# Shaping a minibinder against a YHS domain

The binder in this study covered a largely hydrophobic, mostly helical surface on a YHS domain-containing protein from Actinomycetes. Leucine, phenylalanine and valine side chains made up much of the patch, alongside exposed backbone and charged arginines. All structures and binding effects described here were computed, and none has been checked by experiment.

Target sequence: MAAPEFDGKCAFALSLGPASKAPAGKPEHALEIDGKTYYFSGAVPKFLFRLIPGSRERADRRWTAG

Starting 92-residue minibinder: MPENFESMSDDELEALLKRYVARFNEKVAAKDKSEEAKVLAEAIIEIREILFDRPIARHGDDASADMIKQAREDLEEAFEKTLRRYREAANS

Initially, binder helix 2 lay along target F47, L48 and L51, and the following loop met target G42, A43 and V44. Helix 3 reached target F12, A13 and L16, while helices 1 and 3 formed salt bridges to target R50 and R58. Each design was made from, and compared with, the best so far, called the baseline. All mutations were in the binder.

## Design 1: R48T

R48T was predicted to destabilize the complex severely. In helix 2, the arginine had rested against target L51 and P53, whereas the threonine variant could not be placed reliably on the target. Arginine's long aliphatic stem can cover hydrophobic groups, and threonine probably lacked the reach.

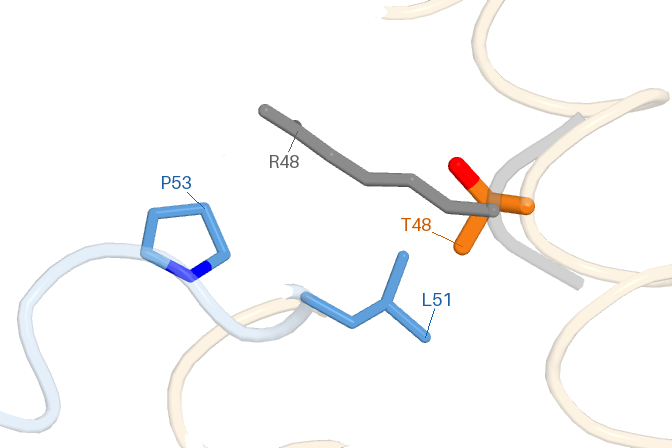
R48T is overlaid on the baseline pose near target L51 and P53, with the old side chain gray, the new one orange and target residues blue. The close-ups each come from a single predicted structure, whose polar contacts are dashed; the text goes by what most predictions agree on, which may be fewer bonds.

## Design 2: L51V and D62W

With L51V and D62W, predicted affinity decreased sharply, and no convincing binding mode emerged. Binder L51 in helix 2 had touched target F47 and L51. Loop residue D62 had sat against target G42 and V44, hydrogen bonding to the backbone of A43 and V44. Valine shortened a hydrophobic side chain and tryptophan replaced a compact acceptor with a bulky ring, so either could have been responsible.

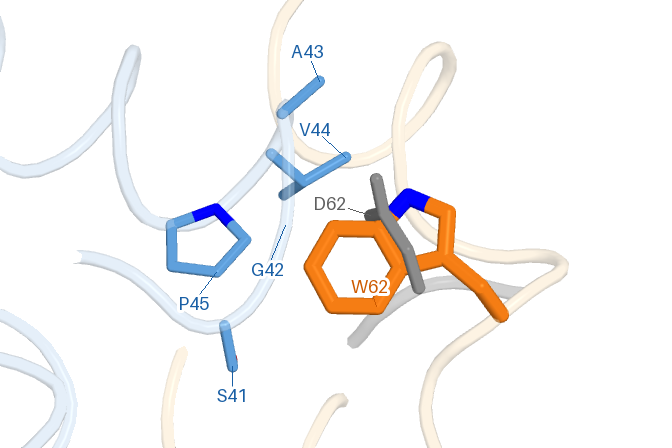
D62W is superimposed on the baseline pose beside target S41 through P45.

## Design 3: P55V

P55V came out ahead in the prediction. The helix 2 proline had touched only target F47, but valine reached V44 and L48 as well. Elsewhere, binder L75 gained contact with target I52, while binder H59 lost contact with A43. Valine probably filled this nonpolar site better, and it also restored a backbone NH to the helix. This design became the baseline.

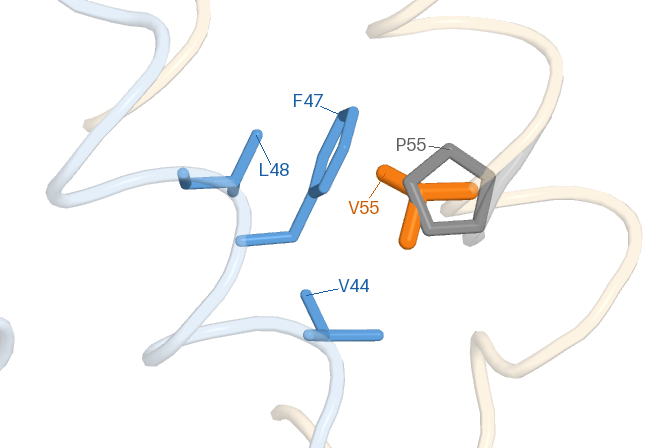
P55V is shown with target V44, F47 and L48.

## Design 4: R48M and A78V

Combining R48M with A78V gave a much poorer predicted binder, with no dependable pose. In the baseline, R48 now hydrogen bonded to the backbone of target L51 besides touching L51 and P53, and methionine cannot donate such a bond. Valine may also have crowded target P53, which A78 met from helix 3. The two effects could not be separated.

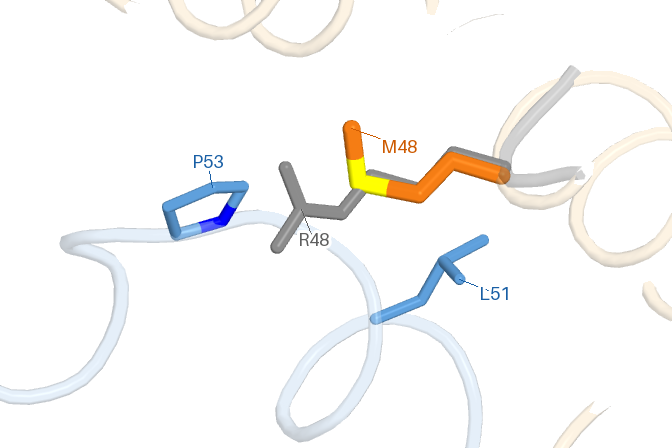
R48M is laid onto the baseline pose next to target L51 and P53.

## Design 5: R48L, G60Y and M67V

R48L, G60Y and M67V together fell far behind in the prediction, leaving the binder's placement unresolved. Leucine removed the hydrogen bond donor at position 48. Tyrosine added bulk at a loop glycine that had only grazed target V44. Valine shortened M67, which had extended from helix 3 across target F12, A13, L16 and P45. Each was a plausible liability.

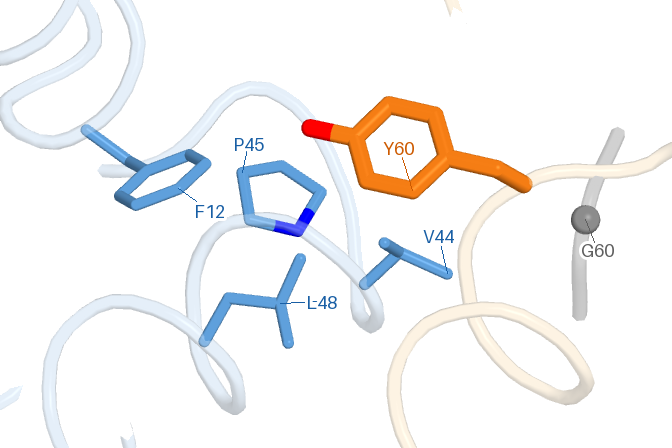
G60Y is overlaid on the baseline pose near target F12, V44, P45 and L48.

## Design 6: E14M

E14M lowered predicted affinity. The helix 1 glutamate had formed a salt bridge with target R50 and leaned against F47. Methionine touched target V44 and F47 instead, and the binder adopted a different pose. The charge pair may therefore have helped set the binder's orientation, a role that hydrophobic contact did not fill.

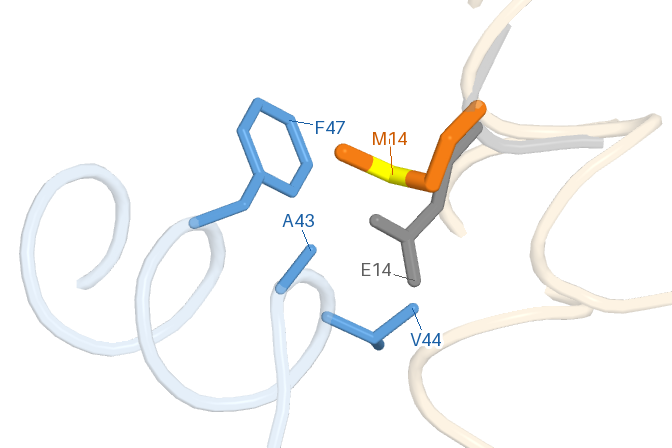
E14M is shown near target A43, V44 and F47, with the baseline binder laid onto the new pose.

## Design 7: E14V and D62R

The pair E14V and D62R was predicted to destabilize the complex greatly, and no credible arrangement was found. Valine could not keep the salt bridge to target R50. Arginine put a long, positive donor where D62 had hydrogen bonded to the backbone of target A43. Both mutations removed polar anchors, though their individual costs remained unknown.

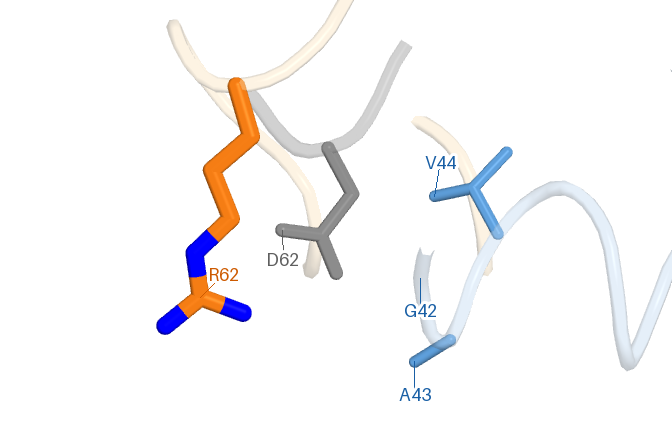
D62R is superimposed on the baseline pose beside target G42, A43 and V44.

## Design 8: Q70R and T82E

Q70R with T82E produced a better predicted binder. In helix 3, arginine kept the glutamine's contact with target L16 and added a hydrogen bond to its backbone. Binder H59 also regained contact with target A43. Position 82 had no persistent target contact before or after, making Q70R the likelier contributor, although it was not tested alone. Both mutations entered the baseline.

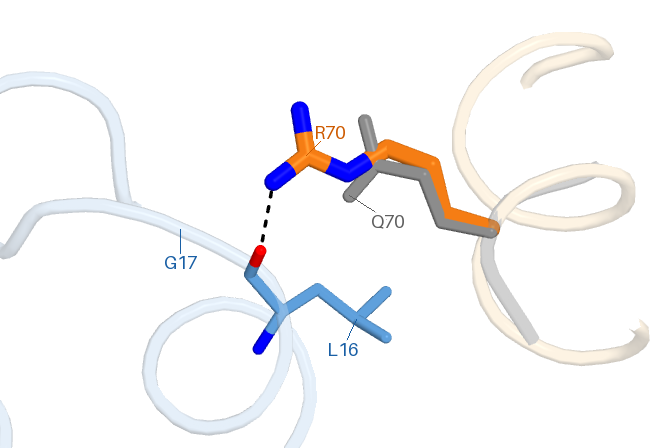
Q70R is shown with target L16 and G17.

## Design 9: E14M, F52L and A78F

Predicted affinity dropped steeply with E14M, F52L and A78F, and the variant had no trustworthy pose. E14M, already unfavorable alone, again removed the partner of target R50. Leucine replaced a helix 2 ring that had covered target L48 and L51, while phenylalanine added a ring where alanine had met target P53. Lost packing or crowding may have compounded the missing salt bridge.

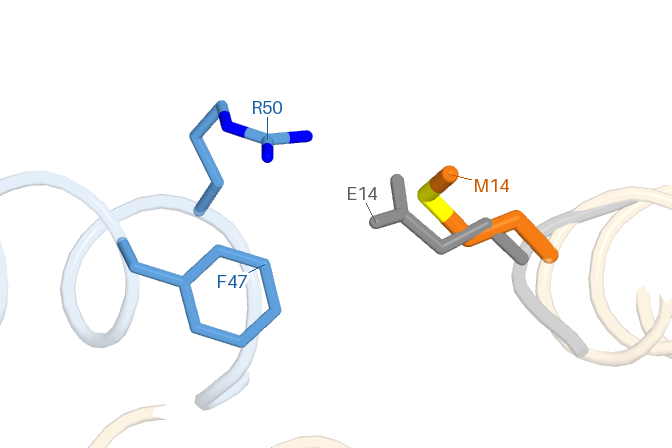
E14M is laid onto the baseline pose near target F47 and R50.

## Design 10: A71M

A71M was a far poorer predicted binder. The helix 3 alanine had sat against target F12, but with methionine the complex could not be modeled with confidence. There was probably little room beyond a methyl group here, so even a flexible, hydrophobic side chain could have held the helix away from the target.

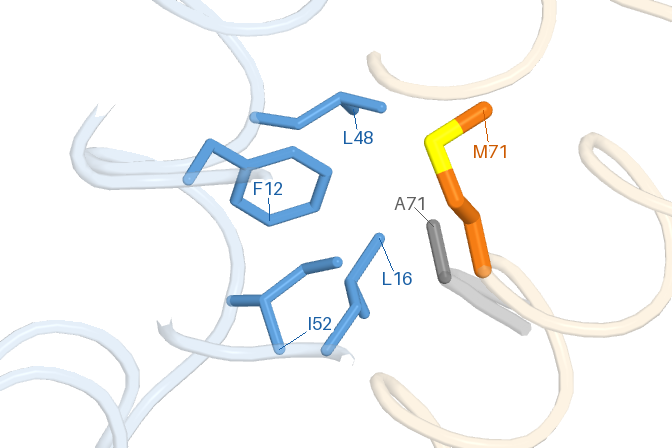
A71M is overlaid on the baseline pose among target F12, L16, L48 and I52.

## Design 11: E46R, D74A and Y86W

E46R, D74A and Y86W were together predicted to stabilize the complex. D74 in helix 3 had formed a salt bridge with target R58, whereas alanine only brushed L16, I52 and R58. Positions 46, in helix 2, and 86, in helix 3, made no lasting target contact in either form. Binder D62 regained a hydrogen bond to the backbone of target V44, and binder M67 traded contact with L16 for A13.

Removing a charge beside hydrophobic residues may have offset the lost salt bridge, but the gain could not be assigned to one mutation. All three were carried into the baseline.

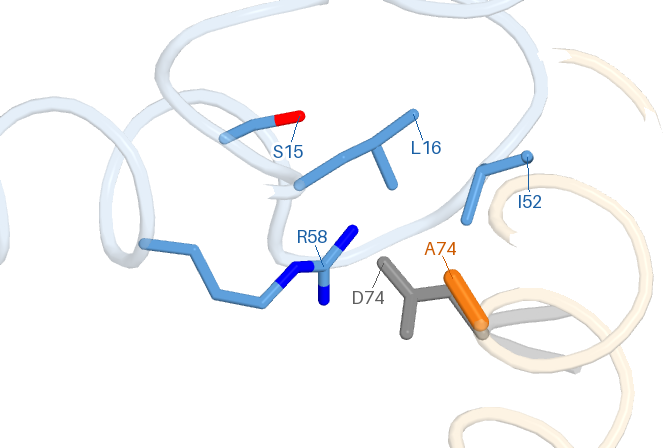
D74A is shown with target S15, L16, I52 and R58.

## Design 12: A63L

A63L came out behind in the prediction. Both residues touched target V44 from the loop, but contacts shifted elsewhere. Binder R48 lost its backbone hydrogen bond, binder L51 left target F47, and binder I56 left V44. New contacts from binder H59 to V44, and from M67 and R70 to L16, apparently did not compensate. The larger side chain may have nudged helix 2 out of place.

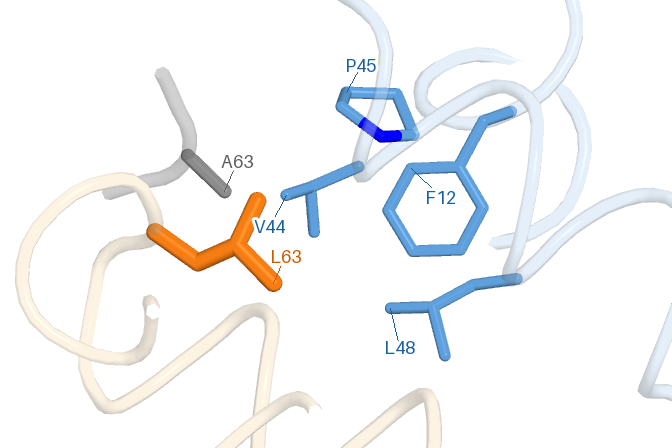
A63L is shown among target F12, V44, P45 and L48.

## Design 13: S7A, D62Q and R70K

With S7A, D62Q and R70K, predicted affinity decreased greatly. Glutamine lost the aspartate's hydrogen bonds to the backbone of target A43 and V44, only skimming those residues. Binder V55 and I56 also left V44, and binder H59 shifted from A43 to V44. Lysine retained contact with target L16, and loop position 7 stayed off the interface. The clearest disruption thus surrounded position 62.

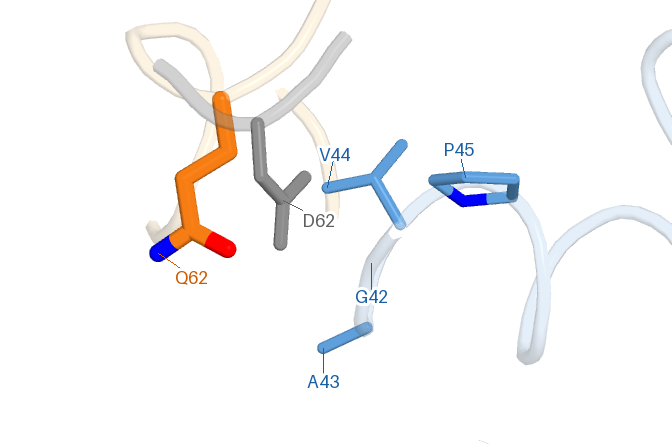
D62Q is shown beside target G42, A43, V44 and P45.

## Design 14: A78S

A78S left predicted affinity essentially unchanged. Serine touched target P53 just as alanine had, suggesting that this helix 3 site tolerated a small polar group. Without a clear gain, the baseline kept alanine.

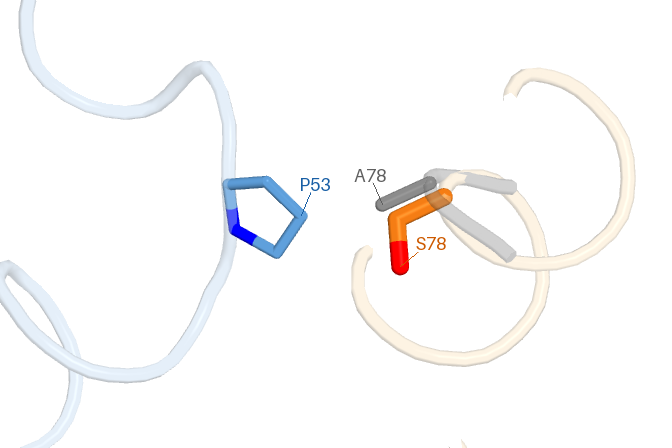
A78S is shown next to target P53.

## Design 15: D62Q and A65G

D62Q with A65G was predicted to destabilize the complex. The backbone hydrogen bonds from position 62 again disappeared, as did the contacts of binder V55 and I56 with target V44. Binder H59 moved from A43 to V44, while R70 gained a hydrogen bond to the backbone of target L16. Position 65 had no sustained target contact, although glycine could have loosened helix 3.

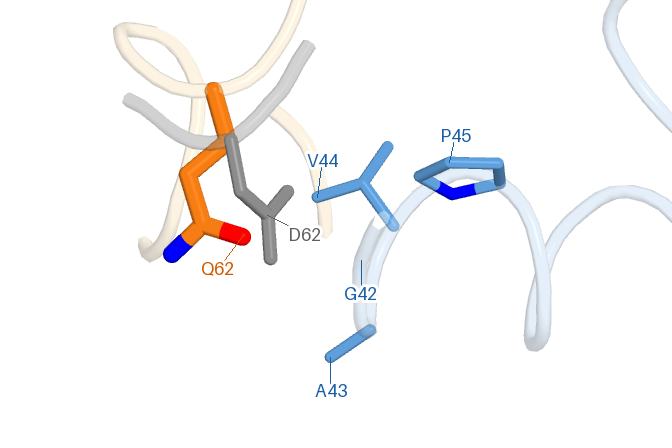
D62Q is drawn with target G42 through P45.

## Design 16: D62Q, R70K and A78S

The combination of D62Q, R70K and A78S was a poorer predicted binder. Serine stayed against target P53, but lysine only grazed L16. Glutamine again made no backbone hydrogen bonds, and binder V55, I56 and H59 lost their contacts with target V44 or A43. This recurring pattern suggested that the longer, neutral glutamine could not anchor the loop, though D62Q was never isolated. The contacts did not explain why design 13 fared so much worse.

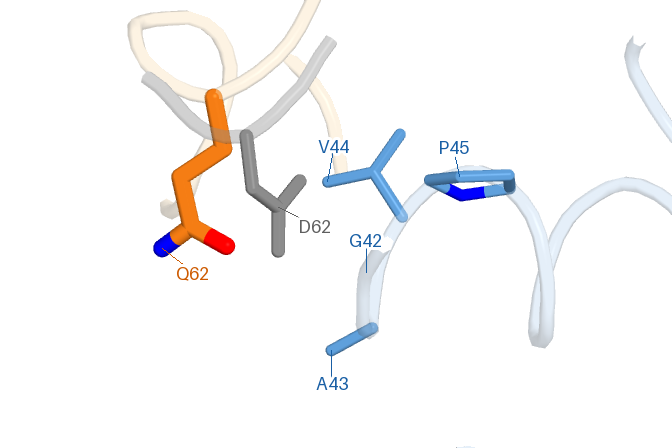
D62Q is shown alongside target G42, A43, V44 and P45.

## The resulting binder

Design 11 was the best overall, carrying E46R, P55V, Q70R, D74A, T82E and Y86W. It was a far better predicted binder than the starting design, and its interface was modeled with confidence.

Final sequence: MPENFESMSDDELEALLKRYVARFNEKVAAKDKSEEAKVLAEAIIRIREILFDRVIARHGDDASADMIKRAREALEEAFEKELRRWREAANS

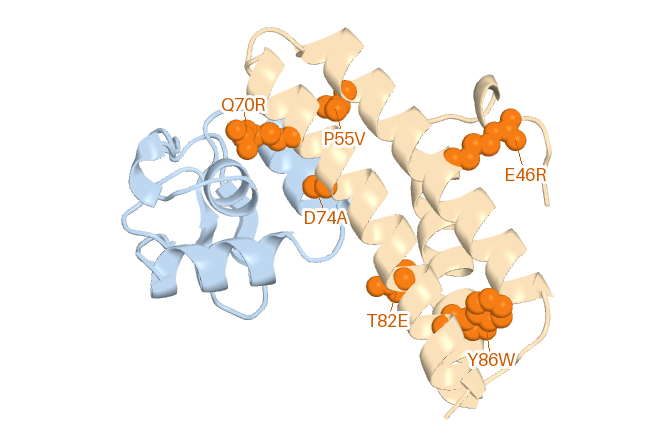
The whole final complex is shown with the target pale blue, the binder pale orange and the side chains that differ from the start as orange spheres.

## What this target wants from a binder

The predictions favored a closely fitted hydrophobic center. Binder L51, F52, V55 and I56 covered target V44, F47, L48 and L51, with valine preferred over proline at position 55. From helix 3, binder M67 spanned target F12, A13 and P45, R70 lay against L16, and L75 met I52. Small residues suited binder position 63 against target V44 and position 71 against F12. Alanine or serine served at position 78, facing target P53.

Around this center, the predictions favored specific polar partners: glutamate at binder position 14 for target R50, arginine at 48 for the side chain and backbone of target L51, and aspartate at 62 for the backbone of A43 and V44. The evidence for D62 came only from combined mutations, and the salt bridge to target R58 was dispensable in the combination tested. The changes to avoid, by these predictions, were replacing the three polar anchors and adding bulk at positions 63 or 71.